Target, a DNA methylase from Bacteroidota: MKEILTQINGIPIHKNFVENLPYNPKLKALLNEKRKAGILSEVIFWKQVRAKSFHHIDFDRQRIIGNYIVDFYVKKLGLIVEIDGWSHDLKKDYDELRQKYLESLGLKIFRVTDFDVKNNLSVVMKDLENFVVENYGC

Starting nanobody binder, numbered sequentially along the chain: DVQLVESGGGVVQPGGSLRLSCVASGYPIDVFSNGWYRQAPGKEREKVAHIVSPDFTLYADSAKGRFTISRDESKNTVYLQMNSLRPEDTAAYYCRAILLALKRDYWGQGTLVTVSS

Structure prediction before any mutation:
């Protein structure tokens, strides 16, 4: 039986820690480069989730997992939130490798587009609620 | 600036072996997902193998059991060991490096592999 983390719309949400995640420390310098880019959609999303403001869930920004820097990570759920801004060609190959690798670690991925975060934020946040209830509700 | 230089191609008889090498510059090899692709004349380029981490590799069905992708961090090099080669393995082989953290993609110039009697 898993511990309860929070409730979303009256539905209890259970914890789902993923332990022993790989970490490549050589990526620390790349964190600075990524942060300097100042991507607007990441700032917009962060404002919705910072300080446990999304249903008391704690989000980390720009977490190193293996050779990836994921946009947002919820360690108590093993949940990645990714804001996609890729070109179509690179996105296909990147998504295939990323999906298979991160799933092999037991992580779940919620993906949204840069466009939707900027233009359809309320829908994005509702979709995130539904995703969390679907995958962790009970 | 990332550059990828392949080597190790050549002519070999059916059943033979070759080891392809790809030397990377710009970043340590282990920050990439490294892959090998091939393109035979008149065909589309196809994925052969990828290594994302020491414990996570992917192979095309045509390569499983015969080809092994690996890398040597001390030489900043990714390898493709090709055994039990067949005429249908004849192609230009390309090294690919995906810098996962920054979502950037790099290709080598290719090395030719010919399998014929």
């Amino acid at each position: 039986m898993k511990e309860i983390l929070t409730q979303i719309n009256g539905i209890p949400i259970h914890k789902n820690f993923v332990e022993n995640l790989p970490y490549n420390p050589k990526l620390k310098a790349l964190l600075n480069e990524k942060r300097k880019a100042g991507i607007l959609s990441e700032v917009i999303f962060w404002k919705q989730v910072r300080a446990k403001s999304f249903h008391h869930i704690d989000f980390d920004r720009q977490r190193i997992i293996g050779n990836y820097i994921v946009d947002f990570y919820v360690k108590k759920l093993g949940l990645i939130v990714e804001i996609d801004g890729w070109s179509h060609d690179l996105k296909k190959d990147y998504d295939e490798l990323r999906q298979k690798y991160l799933e092999s670690l037991g992580l779940k991925i919620f993906r949204v587009t840069d466009f939707d975060v900027k233009n359809n934020l309320s829908v994005v946040m509702k979709d995130l609620e539904n995703f969390v209830v679907e995958n962790y509700g009970c | 600036d990332v550059q990828l230089v392949e080597s190790g191609g050549g002519v070999v008889q059916p059943g033979g072996s070759l080891r392809l090498s790809c030397v990377a510059s710009g970043y340590p090899i282990d920050v990439f997902s490294n892959g090998w692709y091939r393109q035979a004349p008149g065909k589309e380029r196809e994925k052969v193998a990828h290594i994302v981490s020491p414990d996570f590799t992917l192979y095309a069905d045509s390569a499983k059991g015969r080809f092994t992708i690996s890398r040597d961090e001390s030489k900043n090099t990714v390898y493709l060991q090709m055994n039990s080669l067949r005429p249908e393995d004849t192609a230009a082989y390309y090294c690919r490096a995906i810098l996962l953290a920054l979502k950037r993609d790099y290709w080598g110039q290719g090395t030719l592999v010919t399998v014929s009697s």

All structures and outcomes here were predicted by computation, not measured by experiment.

## Step 1: Val31 and Lys103

Two binder mutations came together: valine 31 to asparagine in CDR1 and lysine 103 to isoleucine in CDR3. Val31 had rested against target Leu27, and Lys103 against target Tyr94. The target was predicted to find this variant a looser partner, so the starting design remained the running best. No reliable bound structure emerged to show which mutation was responsible.

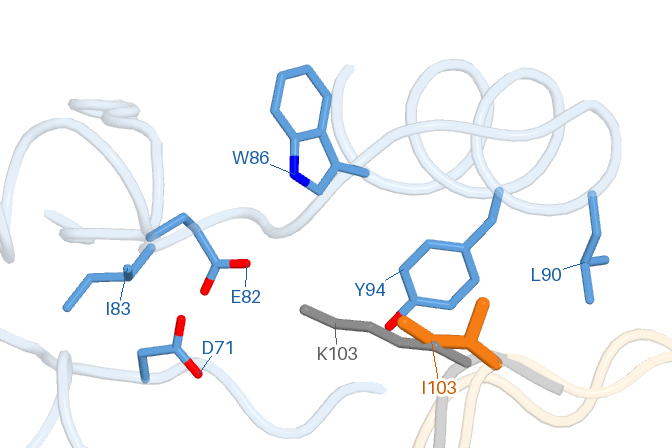
Lysine 103 to isoleucine, with the old side chain gray, the new one orange, and target residues including Trp86, Leu90 and Tyr94 blue. Here and below, any dashes link polar atoms that lie close in one sampled model; the text follows the consensus of the predictions, so the two can differ.

## Step 2: Phe32, Arg96 and Ile98

Phenylalanine 32 to valine in CDR1 accompanied arginine 96 to lysine and isoleucine 98 to histidine in CDR3. On the target, Phe32 had grazed Asn67, Arg96 had formed a salt bridge with Asp93, and Ile98 had met Tyr94. Predicted binding deteriorated, and the mutations were dropped. The variant could not be placed with confidence, so a disturbed salt bridge or poorer hydrophobic packing remained guesses.

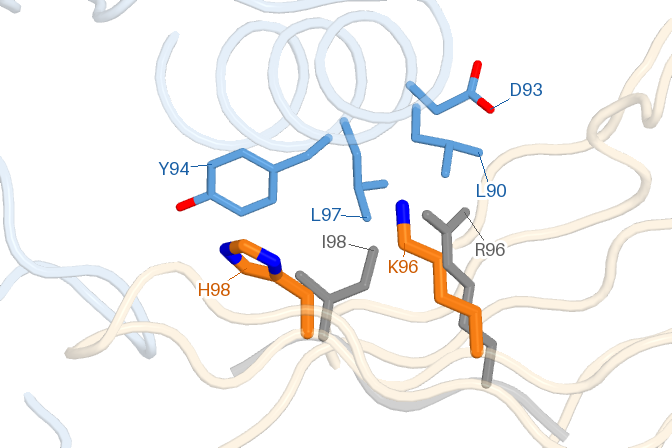
Arginine 96 to lysine and isoleucine 98 to histidine, near target Asp93 and Tyr94.

## Step 3: Pro28 and Val52

The binder was altered by proline 28 to tyrosine in CDR1 and valine 52 to isoleucine in CDR2. Pro28 had touched target Lys26, while Val52 had lain against target Tyr68 and Tyr101 with a backbone hydrogen bond to Asn67. The modelled grip tightened, and both mutations were kept.

Tyr28 stayed on target Lys26, now joined by binder Val31. Ile52 gave up target Asn67 and Tyr68, kept Tyr101 and reached Leu97. Its extra carbon may have suited this hydrophobic patch, though neither mutation was tested alone.

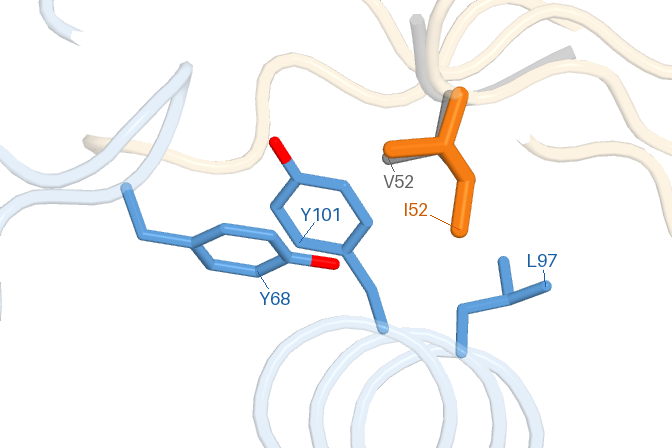
Valine 52 to isoleucine, beside target Tyr68, Leu97 and Tyr101.

## Step 4: Leu100

This step changed leucine 100 to tryptophan in CDR3. The leucine had contacted target Asn67, Tyr68 and Tyr94, with a backbone hydrogen bond to the last. With the running best as the baseline, the mutation raised predicted affinity and was carried forward.

Trp100 lay against target Tyr68, Tyr94, Leu97 and Arg98, and binder Ile52 picked up Tyr68. The broad indole ring probably covered enough surface to outweigh losses elsewhere: binder Tyr37, Ala101 and Lys103 let go of target Asp93, Leu27 and Tyr94, respectively.

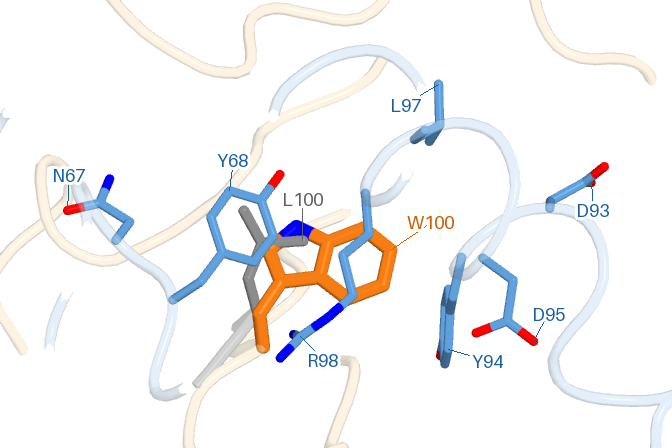
Leucine 100 to tryptophan, among target Tyr68, Tyr94, Leu97 and Arg98.

## Step 5: Tyr27, Leu58 and Ile98

The mutations were tyrosine 27 to serine in CDR1, leucine 58 to proline in CDR2 and isoleucine 98 to valine in CDR3. Tyr27 had leaned on target Leu30, while the other two had only brushed target Leu97. As a result, little computed affinity was gained or lost, and the running best stood.

Ser27 had no lasting contact, but Pro58 met target Leu97 and Val98 met target Leu90 and Tyr94. Binder Phe32 and Ser33 also gained contacts, while Val31 and Trp100 lost some, so the effects may have cancelled.

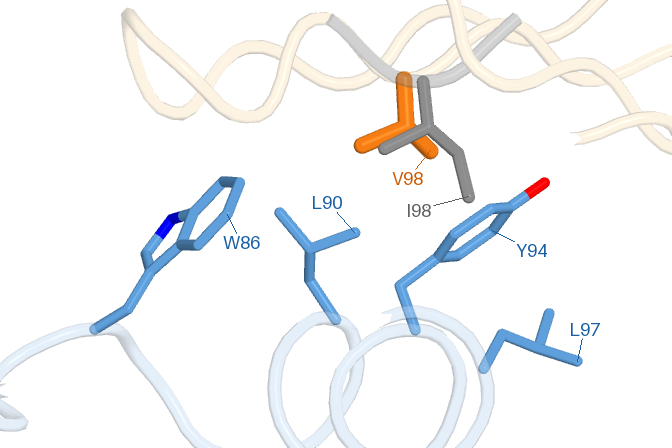
Isoleucine 98 to valine, with target Leu90, Tyr94 and Leu97.

## Step 6: Val31, Leu102 and Arg104

Valine 31 to threonine in CDR1 was evaluated with leucine 102 to aspartate and arginine 104 to tyrosine in CDR3. Val31 had touched target Lys26 and Leu27, Leu102 had touched target Leu30, and Arg104 had lacked a consistent partner. This binder was predicted to bind far more weakly than the running best and was discarded.

Its position on the target was uncertain. Putting a charged aspartate against a leucine could have been costly, but that mutation was not isolated.

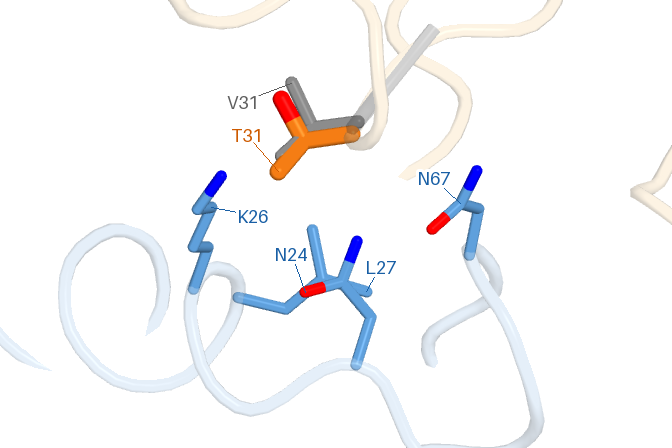
Valine 31 to threonine, overlaid on the earlier design's pose near target Asn24, Lys26 and Leu27.

## Step 7: Lys103

The sole mutation was lysine 103 to arginine in CDR3, where the lysine had skimmed target Ile83 and Gly85. The modelled variant made a looser partner for the target, and lysine stayed.

Arg103 made only glancing contact with target Glu82, Ile83, Leu90 and Tyr94, while binder Phe32 gained a backbone hydrogen bond to target Asn67. The arginine found no salt bridge, but the contacts did not clearly explain the decline.

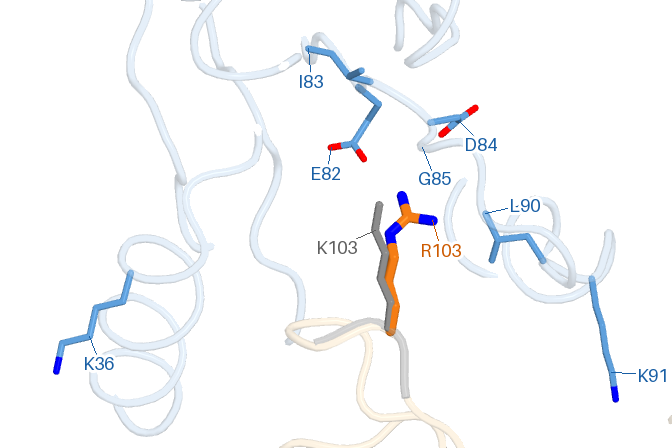
Lysine 103 to arginine, near target Glu82, Ile83, Gly85 and Leu90.

## Step 8: Tyr28 and Lys103

Tyrosine 28 to lysine in CDR1 was paired with lysine 103 to histidine in CDR3. Tyr28 had rested on target Lys26, and Lys103 had just reached target Ile83 and Gly85. Predicted binding held roughly steady, and neither mutation was adopted.

Lys28 still lay against target Lys26, His103 grazed target Lys34 and Leu90, and binder Ala101 regained target Leu27. Trading contacts for similar ones probably changed little.

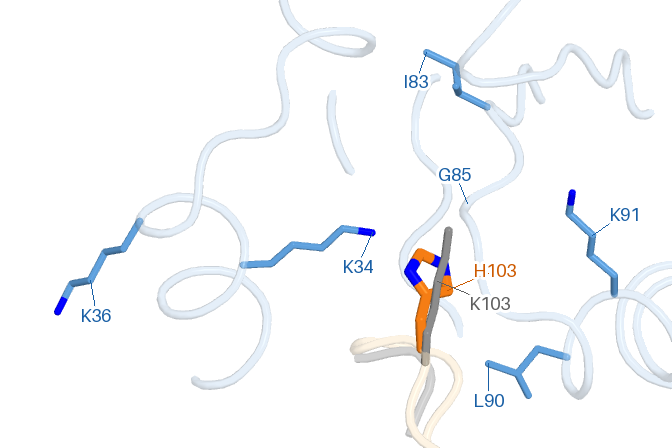
Lysine 103 to histidine, with target Lys34, Ile83, Gly85 and Leu90.

## Step 9: Trp100

CDR3 was altered by tryptophan 100 to phenylalanine, replacing the ring that had spanned target Tyr68, Tyr94, Leu97 and Arg98. The binder's computed grip loosened, so tryptophan was retained.

Phe100 kept the other partners but missed Arg98, and a restored hydrogen bond from binder Tyr37 to target Asp93 did not compensate. The site apparently rewarded the reach of the larger ring.

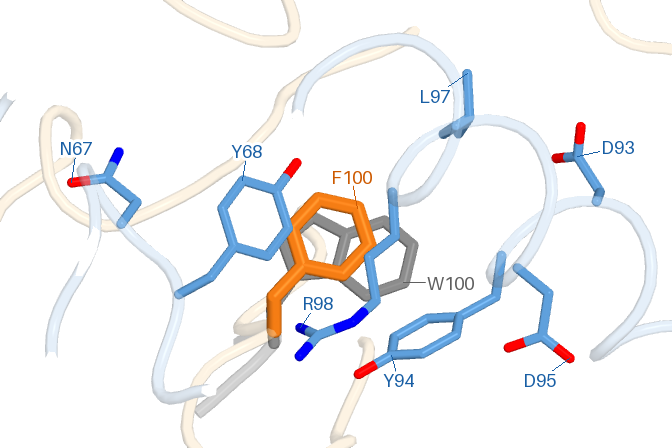
Tryptophan 100 to phenylalanine, among target Tyr68, Tyr94, Leu97 and Arg98.

## Step 10: Asp105

Aspartate 105 to methionine changed a CDR3 residue that had no persistent contact with the target. Relative to the running best, it lowered predicted affinity and was dropped.

Met105 settled against target Leu90, so the contacts did not account for the result. The aspartate may have helped to shape the base of the loop.

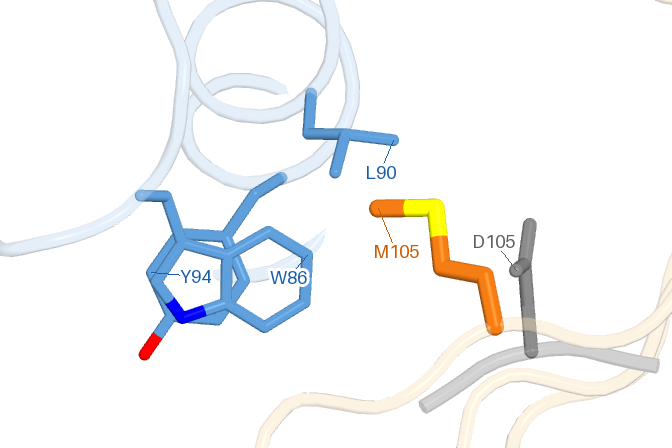
Aspartate 105 to methionine, beside target Trp86, Leu90 and Tyr94.

## Step 11: Phe56

Phenylalanine 56 to tyrosine added a hydroxyl to a CDR2 ring that had contacted target Lys100, Tyr101 and Ser104. As a result, modelled affinity was gained, and the variant became the running best.

Of those partners, Tyr56 kept only Tyr101, leaving the gain unexplained by contacts. A more polar ring may have suited a partly exposed position.

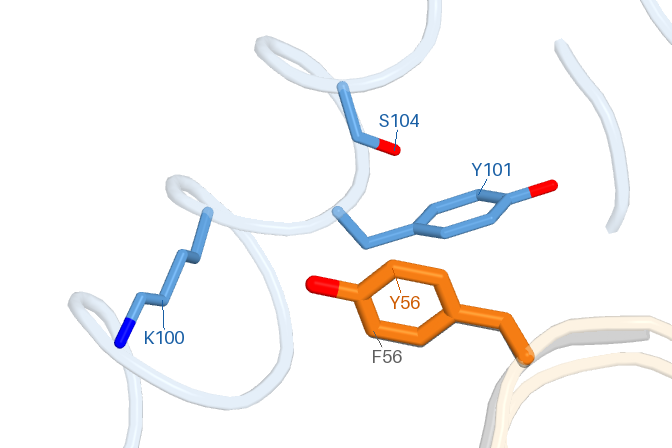
Phenylalanine 56 to tyrosine, with target Lys100, Tyr101 and Ser104.

## Step 12: Lys103

Lysine 103 to arginine was evaluated again, now in the Tyr56 binder, whose Lys103 had lain against target Trp86. This variant was expected to bind more strongly than the running best and replaced it.

Arg103 kept Trp86 and added a salt bridge with target Asp71 and a hydrogen bond to the backbone of target Gly85. These likely outweighed repulsion from nearby target Lys34. Only Tyr56 distinguished this variant from that of step 7, suggesting that the arginine's value depended on how the loop sat in the model.

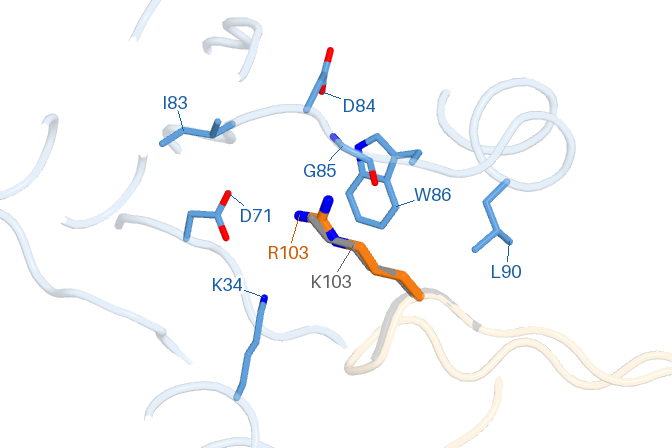
Lysine 103 to arginine, near target Lys34, Asp71, Gly85 and Trp86.

## Step 13: Ile52, Ser53 and Arg96

Isoleucine 52 to leucine and serine 53 to aspartate in CDR2 came with arginine 96 to histidine in CDR3. On the target, Ile52 had touched Tyr68, Leu97 and Tyr101, Ser53 had touched Tyr101, and Arg96 had paired with Asp93. The target was predicted to find this binder a far looser partner, and none of the mutations was kept.

Leu52 lost target Tyr68, Asp53 hydrogen-bonded to target Tyr101, and His96 met target Tyr94 without the Asp93 salt bridge. Losing that charge pair was a plausible cause, though the other mutations could have contributed.

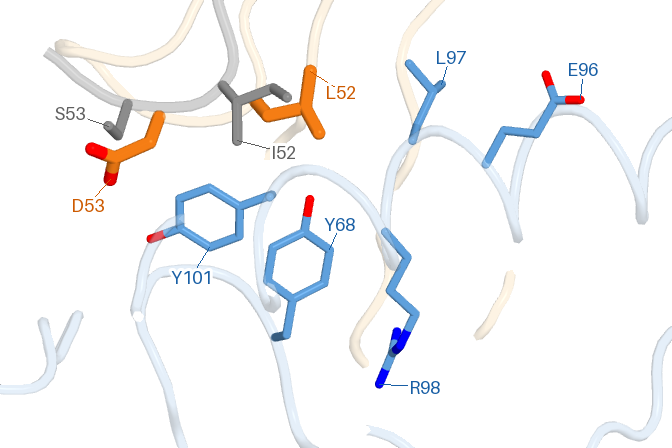
Isoleucine 52 to leucine and serine 53 to aspartate, beside target Tyr68, Leu97 and Tyr101.

## Step 14: Ser53

Serine 53 to glutamate replaced the small CDR2 residue that had sat against target Tyr101. Computed binding deteriorated, and serine remained.

Glu53 kept Tyr101 and hydrogen-bonded to the backbone of target Asn67, but binder Ile52 lost target Tyr68. That contact had also vanished in step 13, so a larger, acidic residue at 53 may have displaced its neighbor.

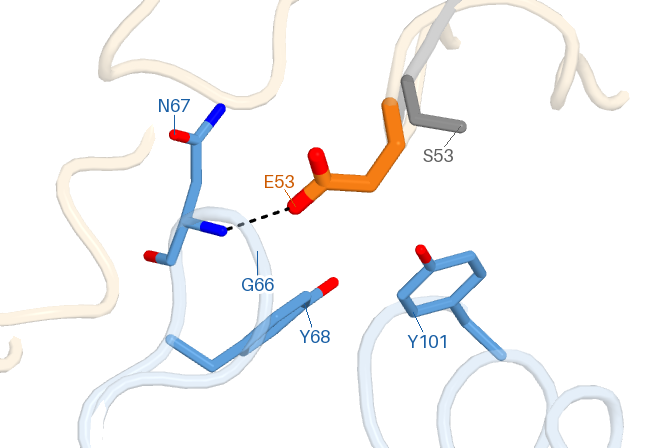
Serine 53 to glutamate, with target Asn67, Tyr68 and Tyr101.

## Step 15: Ile29, Val31 and Leu99

The binder was altered by isoleucine 29 to valine and valine 31 to serine in CDR1, plus leucine 99 to phenylalanine in CDR3. Ile29 had lacked a stable target contact, Val31 had touched target Lys26 and Leu27, and Leu99 had brushed target Leu30. The predicted grip tightened, and all three were kept.

Val29 remained unengaged. Ser31 hydrogen-bonded to target Asn24 as binder Asp30 lost its own bond there, and Phe99 covered target Leu27 and Leu30. A polar group by the asparagine and a ring on the leucines seemed well matched, but their contributions could not be separated.

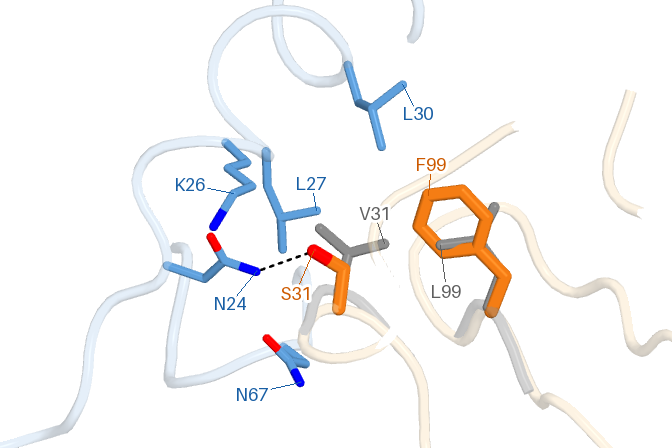
Valine 31 to serine and leucine 99 to phenylalanine, near target Asn24, Leu27 and Leu30.

## What the predictions favored

The best design overall came from step 15: DVQLVESGGGVVQPGGSLRLSCVASGYYVDSFSNGWYRQAPGKEREKVAHIISPDYTLYADSAKGRFTISRDESKNTVYLQMNSLRPEDTAAYYCRAIFWALRRDYWGQGTLVTVSS

It carried Tyr28, Val29, Ser31, Ile52, Tyr56, Phe99, Trp100 and Arg103, and was predicted to bind far better than the start, with a confidently modelled interface.

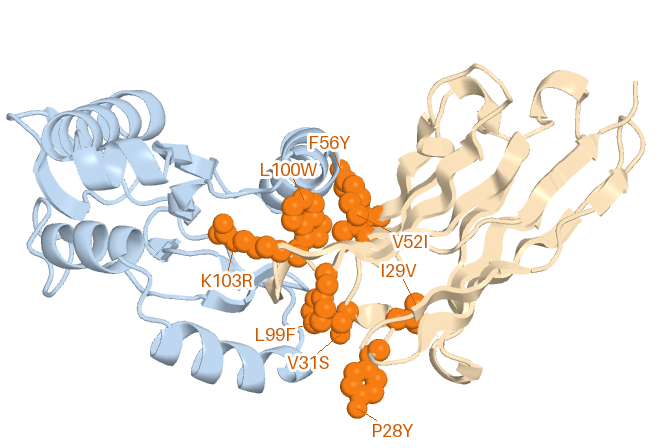
The final complex, with the target pale blue, the binder pale orange and side chains that differ from the start as orange spheres.

The predictions favored hydrophobic cover for target Tyr68, Leu97 and Tyr101, supplied by a large aromatic at binder position 100 and a branched aliphatic at 52. Single mutations supported tryptophan over leucine or phenylalanine at 100, tyrosine at 56, and arginine at 103 only when it reached target Asp71. Support for Ile52, for Phe99 on the target's helical leucines and for a small, polar Ser31 came only from combined mutations.

The favored design also retained salt bridges from binder Asp30 to target Lys26, binder Arg96 to target Asp93, and framework Lys47 to target Asp93 and Glu96. The predictions argued against glutamate at 53 and methionine at 105, although both added contacts. Less directly, they argued against replacing Arg96 or placing aspartate at 53 or 102.